Target, a DUF4426 domain-containing protein from Pseudomonadota: MSDQRLIAYMLAAAVGASLPGSGVFAEAQAAEIAASAQTSNQGGVKITVQPRGFPPGAKTWDFAITLETHTQPLDDDLAKAATLLADGKPARPRGWEGSPPGGHHRKGVLHFDAITPLPQTVELQIRQTGEASPRIFRWQLGPRP

Starting design, an 87-residue minibinder: MDPLDEGLSPEERRKRRLRAAIYRYFSRLGQRADRIILRRYRRFMRRYGGRLSPEQKEAAEQRRIAEMDAVFEAIEAVRDAFLEAVA

Structure prediction before any mutation:
């Protein structure tokens, strides 16, 4: 068995044996959950949103987005279709850096100005043309004191 | 000025524009592949669809979808490598 396989097994065992549940560990888990990808699959269009994080002092917040469909072209300008709610307060994207409108598979990054002070909840709303209501992607950025 | 260029150095703006070109190129490539695969599927269904069971029609559609998904995964892998090289 190679040293790399042995190291991988040892790391997996060590992680499983780690002592969980400190306040620092709980905050790391909350931050990971807050950054978790979320998926909306409706109307034949699947949208996956992965935030790149909300670190203190960041100038921008970036959301990696994948759109997939087998039924219709993906023609929306995502910078116009999206709204961010920070504790309910709306903000518009700086812009979209990714696949241009068209096609059945799009991927890229939606950029926002970071919001100060850090909100407790962040909600990204995306409403494509023809949708009755926006898709909602929501993250908790930390426990309330 | 493009809002994404605000606060960027000239080098950072050049990299952003290279990434935009990469996204455009691979988007066009994916759309061409989609047109080719869809045209072949439609031609097959026109010629043979009347002789297929409902299960066989569904299998043909699932094969088209799987082929397209595999092509997009390959395109995205190559695109992502180009994006990484710019970073």
């Amino acid at each position: 068995m190679s040293d790399q396989r042995l190291i991988a097994y040892m790391l997996a065992a060590a992680v499983g044996a780690s002592l969980p549940g400190s306040g620092v560990f709980a905050e790391a888990q909350a931050a990971e959950i807050a950054a978790s990808a979320q998926t909306s699959n409706q109307g034949g269009v699947k949208i996956t949103v992965q935030p790149r994080g909300f670190p203190p002092g960041a100038k921008t917040w970036d959301f990696a987005i994948t759109l997939e469909t087998h039924t219709q072209p993906l023609d929306d300008d995502l910078a116009k279709a999206a709204t961010l709610l920070a504790d309910g307060k709306p903000a518009r994207p700086r812009g979209w850096e990714g696949s241009p409108p068209g096609g059945h598979h799009r991927k890229g990054v939606l950029h926002f100005d970071a919001i100060t002070p850090l909100p407790q909840t962040v909600e990204l709303q995306i409403r494509q043309t023809g949708e009755a209501s926006p898709r909602i992607f929501r993250w908790q950025l930390g426990p309330r004191p | 000025m493009d809002p994404l260029d605000e606060g960027l150095s000239p080098e950072e703006r050049r990299k952003r524009r290279l990434r935009a070109a990469i996204y455009r190129y691979f988007s066009r490539l994916g759309q061409r592949a989609d047109r080719i695969i869809l045209r072949r599927y439609r031609r097959f269904m026109r010629r043979y669809g009347g002789r297929l069971s409902p299960e066989q029609k569904e299998a043909a559609e699932q094969r088209r979808i799987a082929e397209m998904d595999a092509v997009f995964e390959a395109i995205e892998a190559v695109r992502d490598a180009f994006l990484e090289a710019v970073a």

The site spans target strands carrying Arg94, Glu97, His105 and Lys107, and loops carrying His70 and the stretch from Ser99 to His104. The binder meets it with two helices and an N-terminal loop. All structures and binding effects here are predicted by computation, not measured experimentally.

## Step 1: Tyr23Lys and Arg24Gln

Q: In the first helix, binder Tyr23 lies against target Glu97, Gly98, Ser99 and Gly108, while Arg24 grazes target Pro100. What do Tyr23Lys and Arg24Gln do together?

A: The modelled interaction gets much weaker, and the binder cannot be placed reliably. Losing a flat ring over exposed glycines may be the cause, though either replacement could contribute.

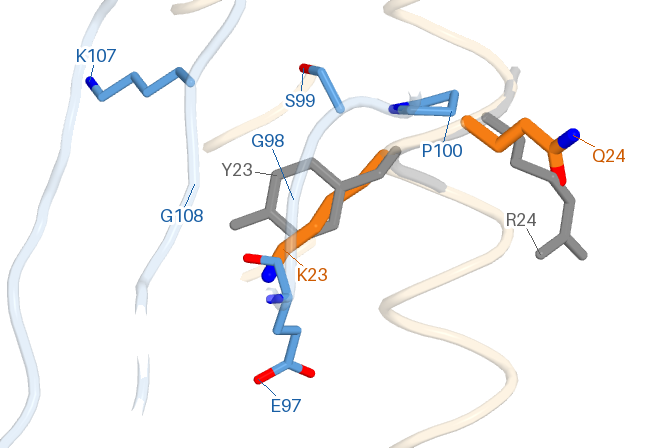
Tyr23Lys and Arg24Gln overlaid on the parent pose near target Glu97 to Pro100, with old side chains gray, new ones orange and target residues blue. Dashes in these pictures mark polar contacts in a single prediction; the discussion ignores those that don't recur across predictions.

## Step 2: Leu29Lys and Phe72His

Q: Binder Leu29 has no lasting target contact, and Phe72, in the second helix, rests on target His105. How do Leu29Lys and Phe72His fare?

A: The modelled interaction gets stronger, and this becomes the parent sequence. His72 still meets target His105, while Lys29 has no steady partner. The pose shifts: binder Asp34 and Arg64 gain hydrogen bonds to the backbones of target His104 and His70, respectively, and binder Met68 reaches target His104. A smaller, polar ring may suit this histidine-rich patch, but neither replacement is tested alone.

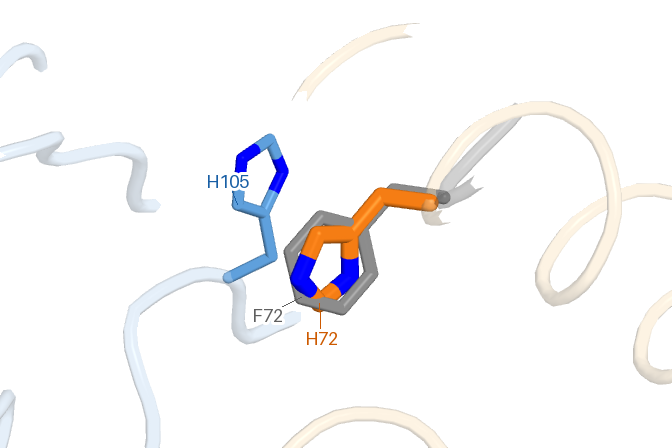
Phe72His beside target His105.

## Step 3: Tyr23Thr and Gln31Ser

Q: Binder Tyr23 covers the target around Gly98, and Gln31 touches target Gly102 and Gly103. What follows from Tyr23Thr with Gln31Ser?

A: The modelled interaction gets far weaker, with no dependable pose. Both side chains are shorter and may fail to reach the glycines. The parent sequence stays.

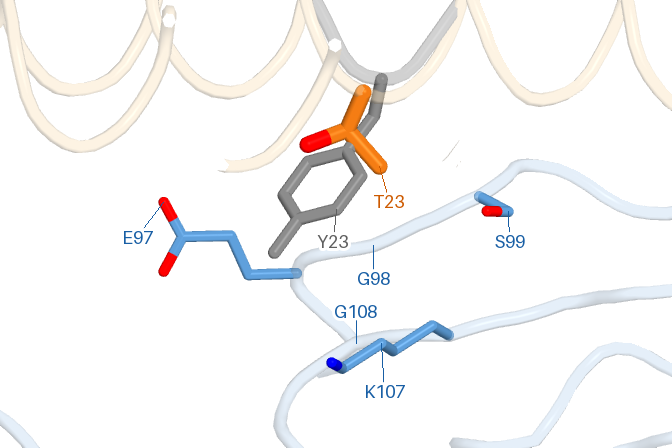
Tyr23Thr overlaid on the parent pose near target Glu97, Gly98 and Gly108.

## Step 4: Ile65Tyr

Q: Binder Ile65, in the second helix, leans on target His70. What does Ile65Tyr bring?

A: A stronger modelled interaction, so the replacement is carried forward. Tyr65 keeps the contact with target His70 and, in the new parent sequence, also touches target Thr71. Its broad ring plausibly covers more of this loop.

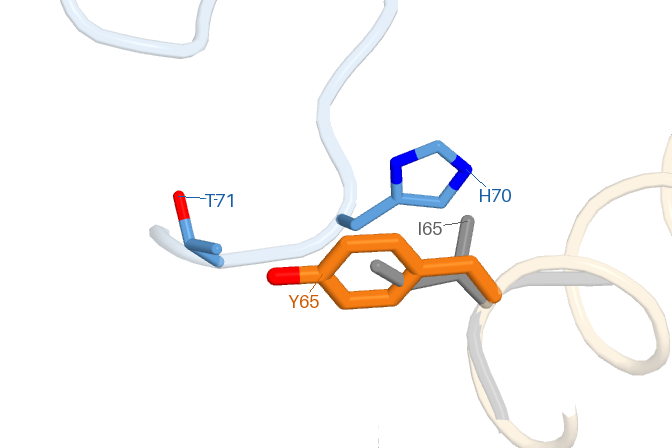
Ile65Tyr near target His70 and Thr71, with the old binder overlaid on the new pose.

## Step 5: Gln31Glu

Q: Binder Gln31 sits against target Gly102 and Gly103. Does Gln31Glu matter?

A: The modelled interaction is essentially unchanged, and the parent sequence stays. Glu31 touches only target Gly103, and glycine offers no charge to pair with.

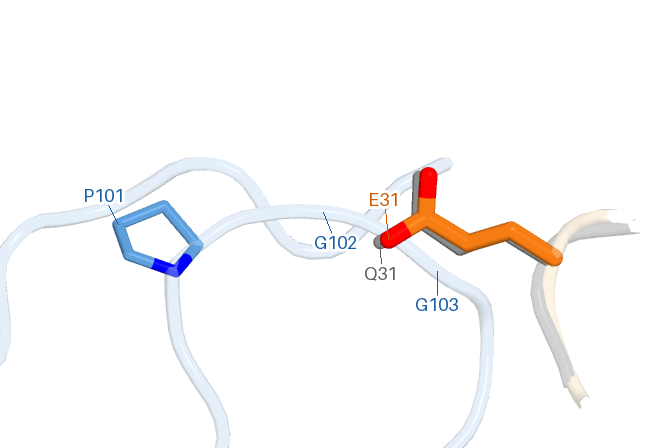
Gln31Glu near target Pro101, Gly102 and Gly103.

## Step 6: Gln31Val

Q: What about Gln31Val, facing the same two target glycines?

A: The modelled interaction holds level, and valine is not adopted. It only brushes the glycines, suggesting that close contact here contributes little.

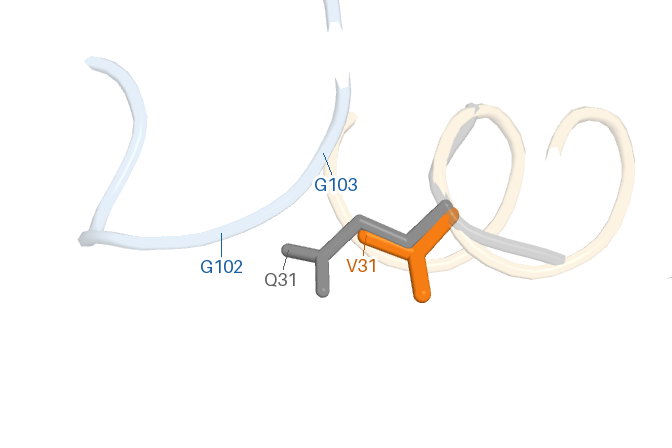
Gln31Val near target Gly102 and Gly103.

## Step 7: Val86Phe

Q: Binder Val86, at the end of the second helix, touches target Met10. What is the effect of Val86Phe?

A: The modelled interaction stays about the same, as does the parent sequence. The pose moves and Phe86 finds no regular partner, so the old contact seems dispensable.

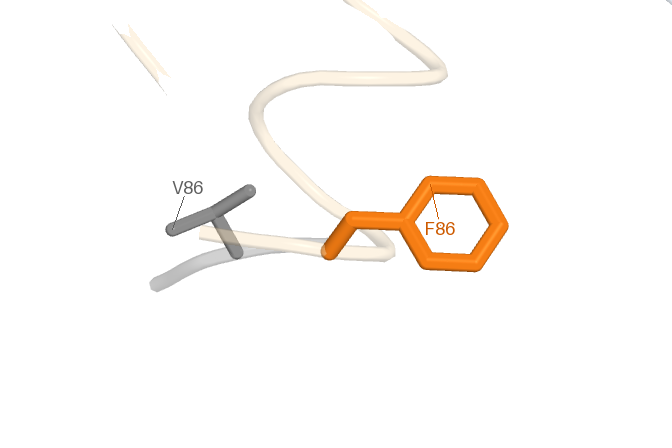
Val86Phe, with no target residue close enough to draw.

## Step 8: Gln31Glu and Arg79Glu

Q: Binder Gln31 meets the target's glycine loop, and Arg79 presses against target Lys107, another positive charge. What happens with Gln31Glu and Arg79Glu?

A: The modelled interaction gets stronger, and both enter the parent sequence. Glu31 touches target Gly103, and Glu79 rests on target Lys107. In a shifted pose, binder Tyr23 trades target Ser99 for Lys107, which binder Glu76 also packs against, and binder Arg24 settles on target Pro100. Since Gln31Glu alone made no difference, relief of charge repulsion at position 79 is the likely reason.

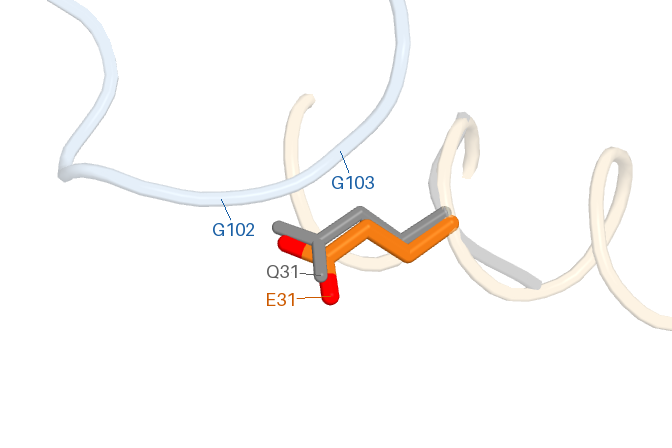
Gln31Glu beside target Gly102 and Gly103.

## Step 9: Glu31Pro and Glu79Asp

Q: Binder Glu31 contacts target Gly103, and Glu79 contacts target Lys107. Where do Glu31Pro and Glu79Asp lead?

A: To a much weaker modelled interaction, so both are dropped. Pro31 hardly reaches the target. Asp79 forms a salt bridge with target Lys107, but as the pose shifts, binder Glu76 loses its own and binder Arg24 leaves target Pro100. Proline may distort the first helix, though the shorter acid could share the blame.

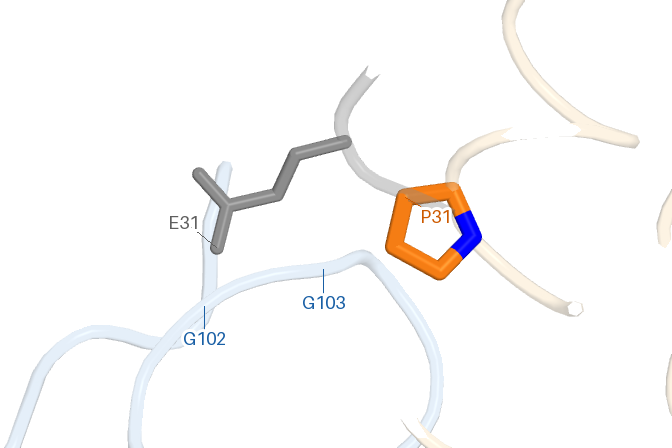
Glu31Pro near target Gly102 and Gly103.

## Step 10: Asp34Tyr and Tyr65Val

Q: Binder Asp34 hydrogen-bonds to target His104, and Tyr65 covers target His70 and Thr71. What comes of Asp34Tyr with Tyr65Val?

A: The modelled interaction changes little, and the parent sequence stands. Tyr34 lies against target His104 and His105, while Val65 retains only target His70. The pose shifts, binder Glu31 takes over hydrogen bonding to target His104, and binder Arg24 and Ser27 leave target Pro100. Gains and losses may cancel.

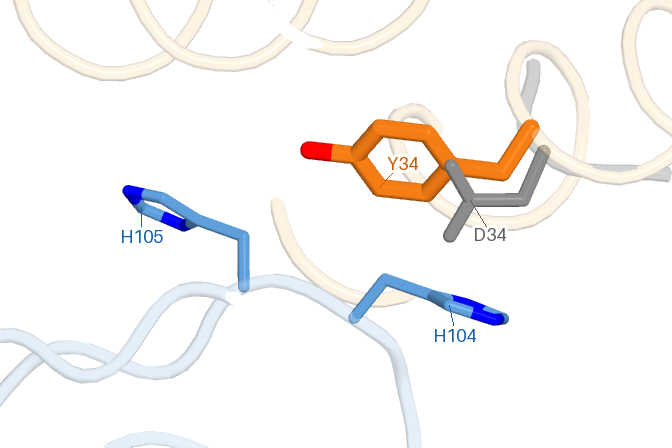
Asp34Tyr beside target His104 and His105.

## Step 11: Glu84Gln

Q: Binder Glu84, late in the second helix, makes no consistent target contact. Does Glu84Gln change anything?

A: The modelled interaction is much the same, and the replacement is set aside. Gln84 also lacks a partner, so this charge appears unimportant.

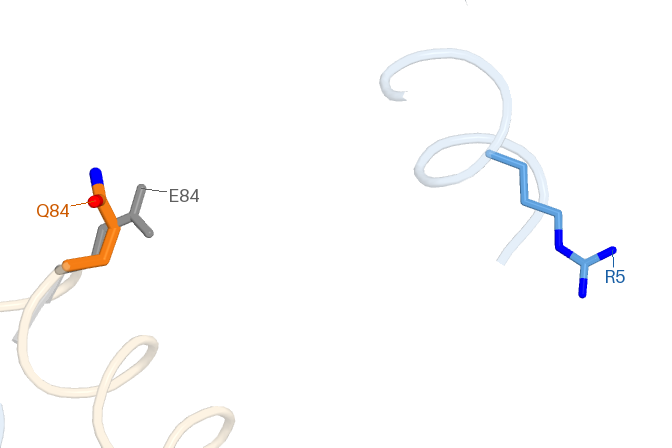
Glu84Gln with target Arg5.

## Step 12: Pro3Val and Tyr23Lys

Q: Binder Pro3, in the N-terminal loop, skims target Arg94, while Tyr23 spans target Glu97, Gly98, Lys107 and Gly108. How do Pro3Val and Tyr23Lys perform?

A: The modelled interaction gets weaker, and neither is kept. Val3 makes a backbone hydrogen bond to target Arg94. Lys23 bonds to the backbone of target Glu97 and touches Gly98, but both it and binder Glu79 lose target Lys107. The new bonds probably cannot make up for the ring's coverage.

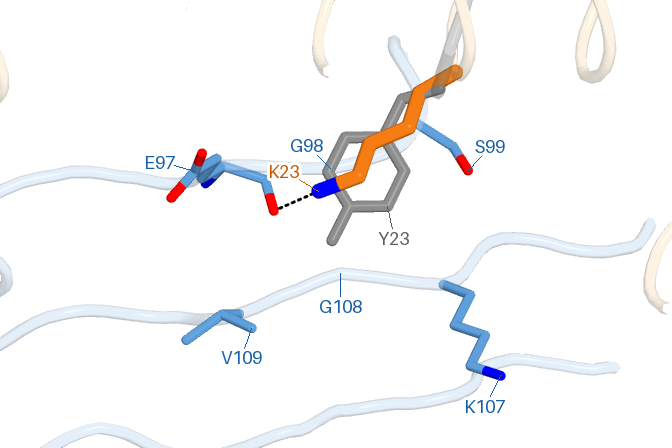
Tyr23Lys near target Glu97, Gly98 and Lys107.

## Step 13: Glu31Gln

Q: Binder Glu31 rests on target Gly103. What does the reversal Glu31Gln do?

A: It leaves the modelled interaction level, and Glu31 stays. Gln31 regains target Gly102 without apparent benefit, supporting position 79 as the source of step 8's gain.

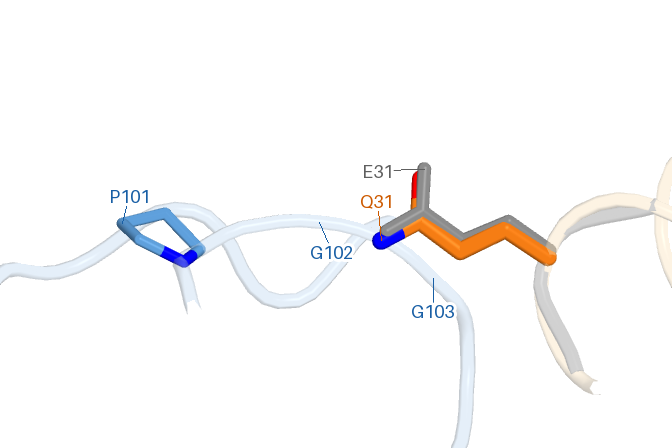
Glu31Gln near target Pro101, Gly102 and Gly103.

## Step 14: Pro3Trp

Q: Binder Pro3 makes glancing contact with target Arg94. How does Pro3Trp compare?

A: The modelled interaction hardly moves, so the parent sequence remains. Trp3 lies against target Pro93 and Arg94, with a backbone hydrogen bond to the latter, and binder Arg16 gains a salt bridge to target Glu97. These added contacts leave the result unexplained.

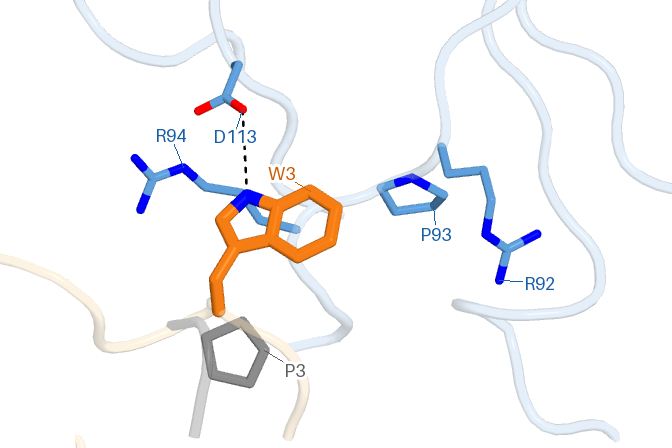
Pro3Trp near target Arg92, Pro93, Arg94 and Asp113.

## Step 15: Glu31Lys and Ala77Leu

Q: Binder Glu31 touches target Gly103, and Ala77, in the second helix, grazes target Met1. What results from Glu31Lys and Ala77Leu?

A: No appreciable change in the modelled interaction, and neither is retained. Lys31 hydrogen-bonds to the backbone of target Pro101 and touches Gly102 and Gly103. Leu77 has no stable contact, and binder Arg24 loses target Pro100. Position 31 seems indifferent to charge.

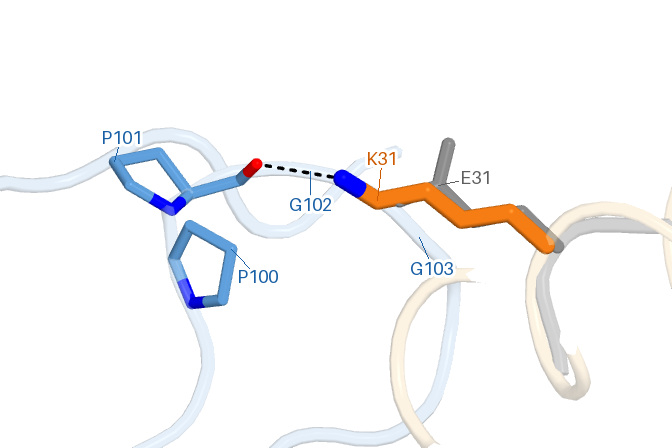
Glu31Lys beside target Pro100 to Gly103.

## Step 16: Arg19His and Tyr23His

Q: Binder Arg19, in the first helix, forms a salt bridge with target Glu97, and Tyr23 covers the neighbouring strand surface. What happens with Arg19His and Tyr23His?

A: The modelled interaction gets weaker, and the parent sequence is kept. His19 touches target Glu97 without a salt bridge. His23 bonds to the backbone of target Lys107 but misses Gly108. The pose shifts, and binder Glu79 loses target Lys107. The lost charge pair, the smaller ring or both could be responsible.

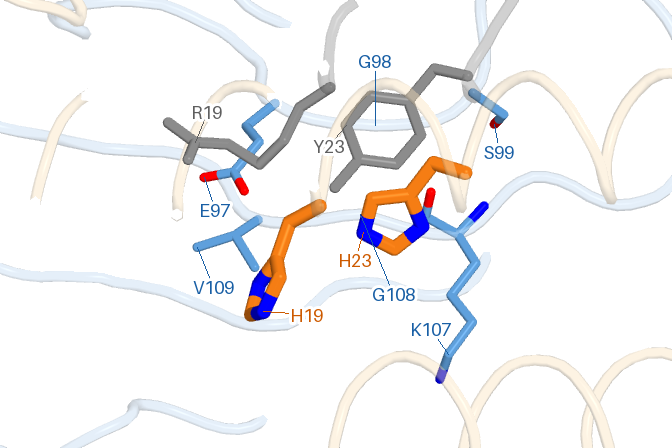
Tyr23His and Arg19His near target Glu97, Gly98, Lys107 and Gly108.

## The resulting design

The best design comes from step 8 and carries Leu29Lys, Gln31Glu, Ile65Tyr, Phe72His and Arg79Glu. Its modelled interaction is far stronger than the starting design's, and its interface is predicted with confidence.

Final sequence: MDPLDEGLSPEERRKRRLRAAIYRYFSRKGERADRIILRRYRRFMRRYGGRLSPEQKEAAEQRRYAEMDAVHEAIEAVEDAFLEAVA

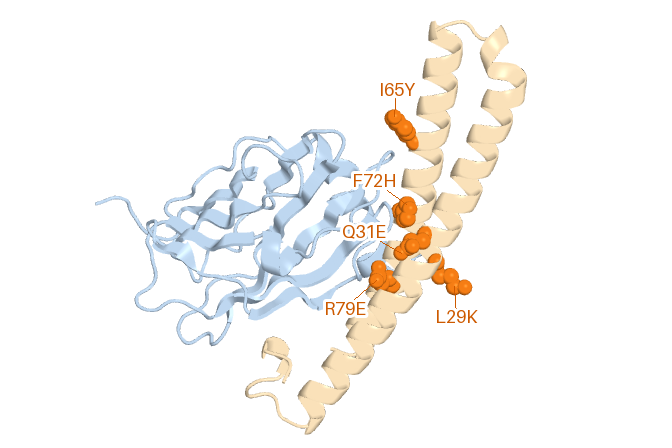
The final complex, with the target pale blue, the binder pale orange and side chains that differ from the start as orange spheres.

## What the target wants

The predictions favor a broad aromatic ring at binder position 23, over target Gly98 and Gly108. Every variant lacking Tyr23 weakens the modelled interaction, although each carries a second replacement. Nearby, the favored design pairs binder Arg19 with target Glu97 and rests binder Leu4 on the strand around target Gly95.

Around target Lys107, the predictions favor acids, supplied by binder Glu76, Glu79 and Asp80. Against the target's histidines, they favor binder Tyr65 on His70, with hydrogen bonds from binder Asp34, Arg64 and Asp69. Binder His72 may help at target His105, but its effect is not isolated.

Binder position 31 accepts varied side chains, and the replacements tried at 3, 84 and 86 bring no predicted gain. The predictions argue against giving up Tyr23, putting a positive charge at 79 and, less certainly, placing proline at 31.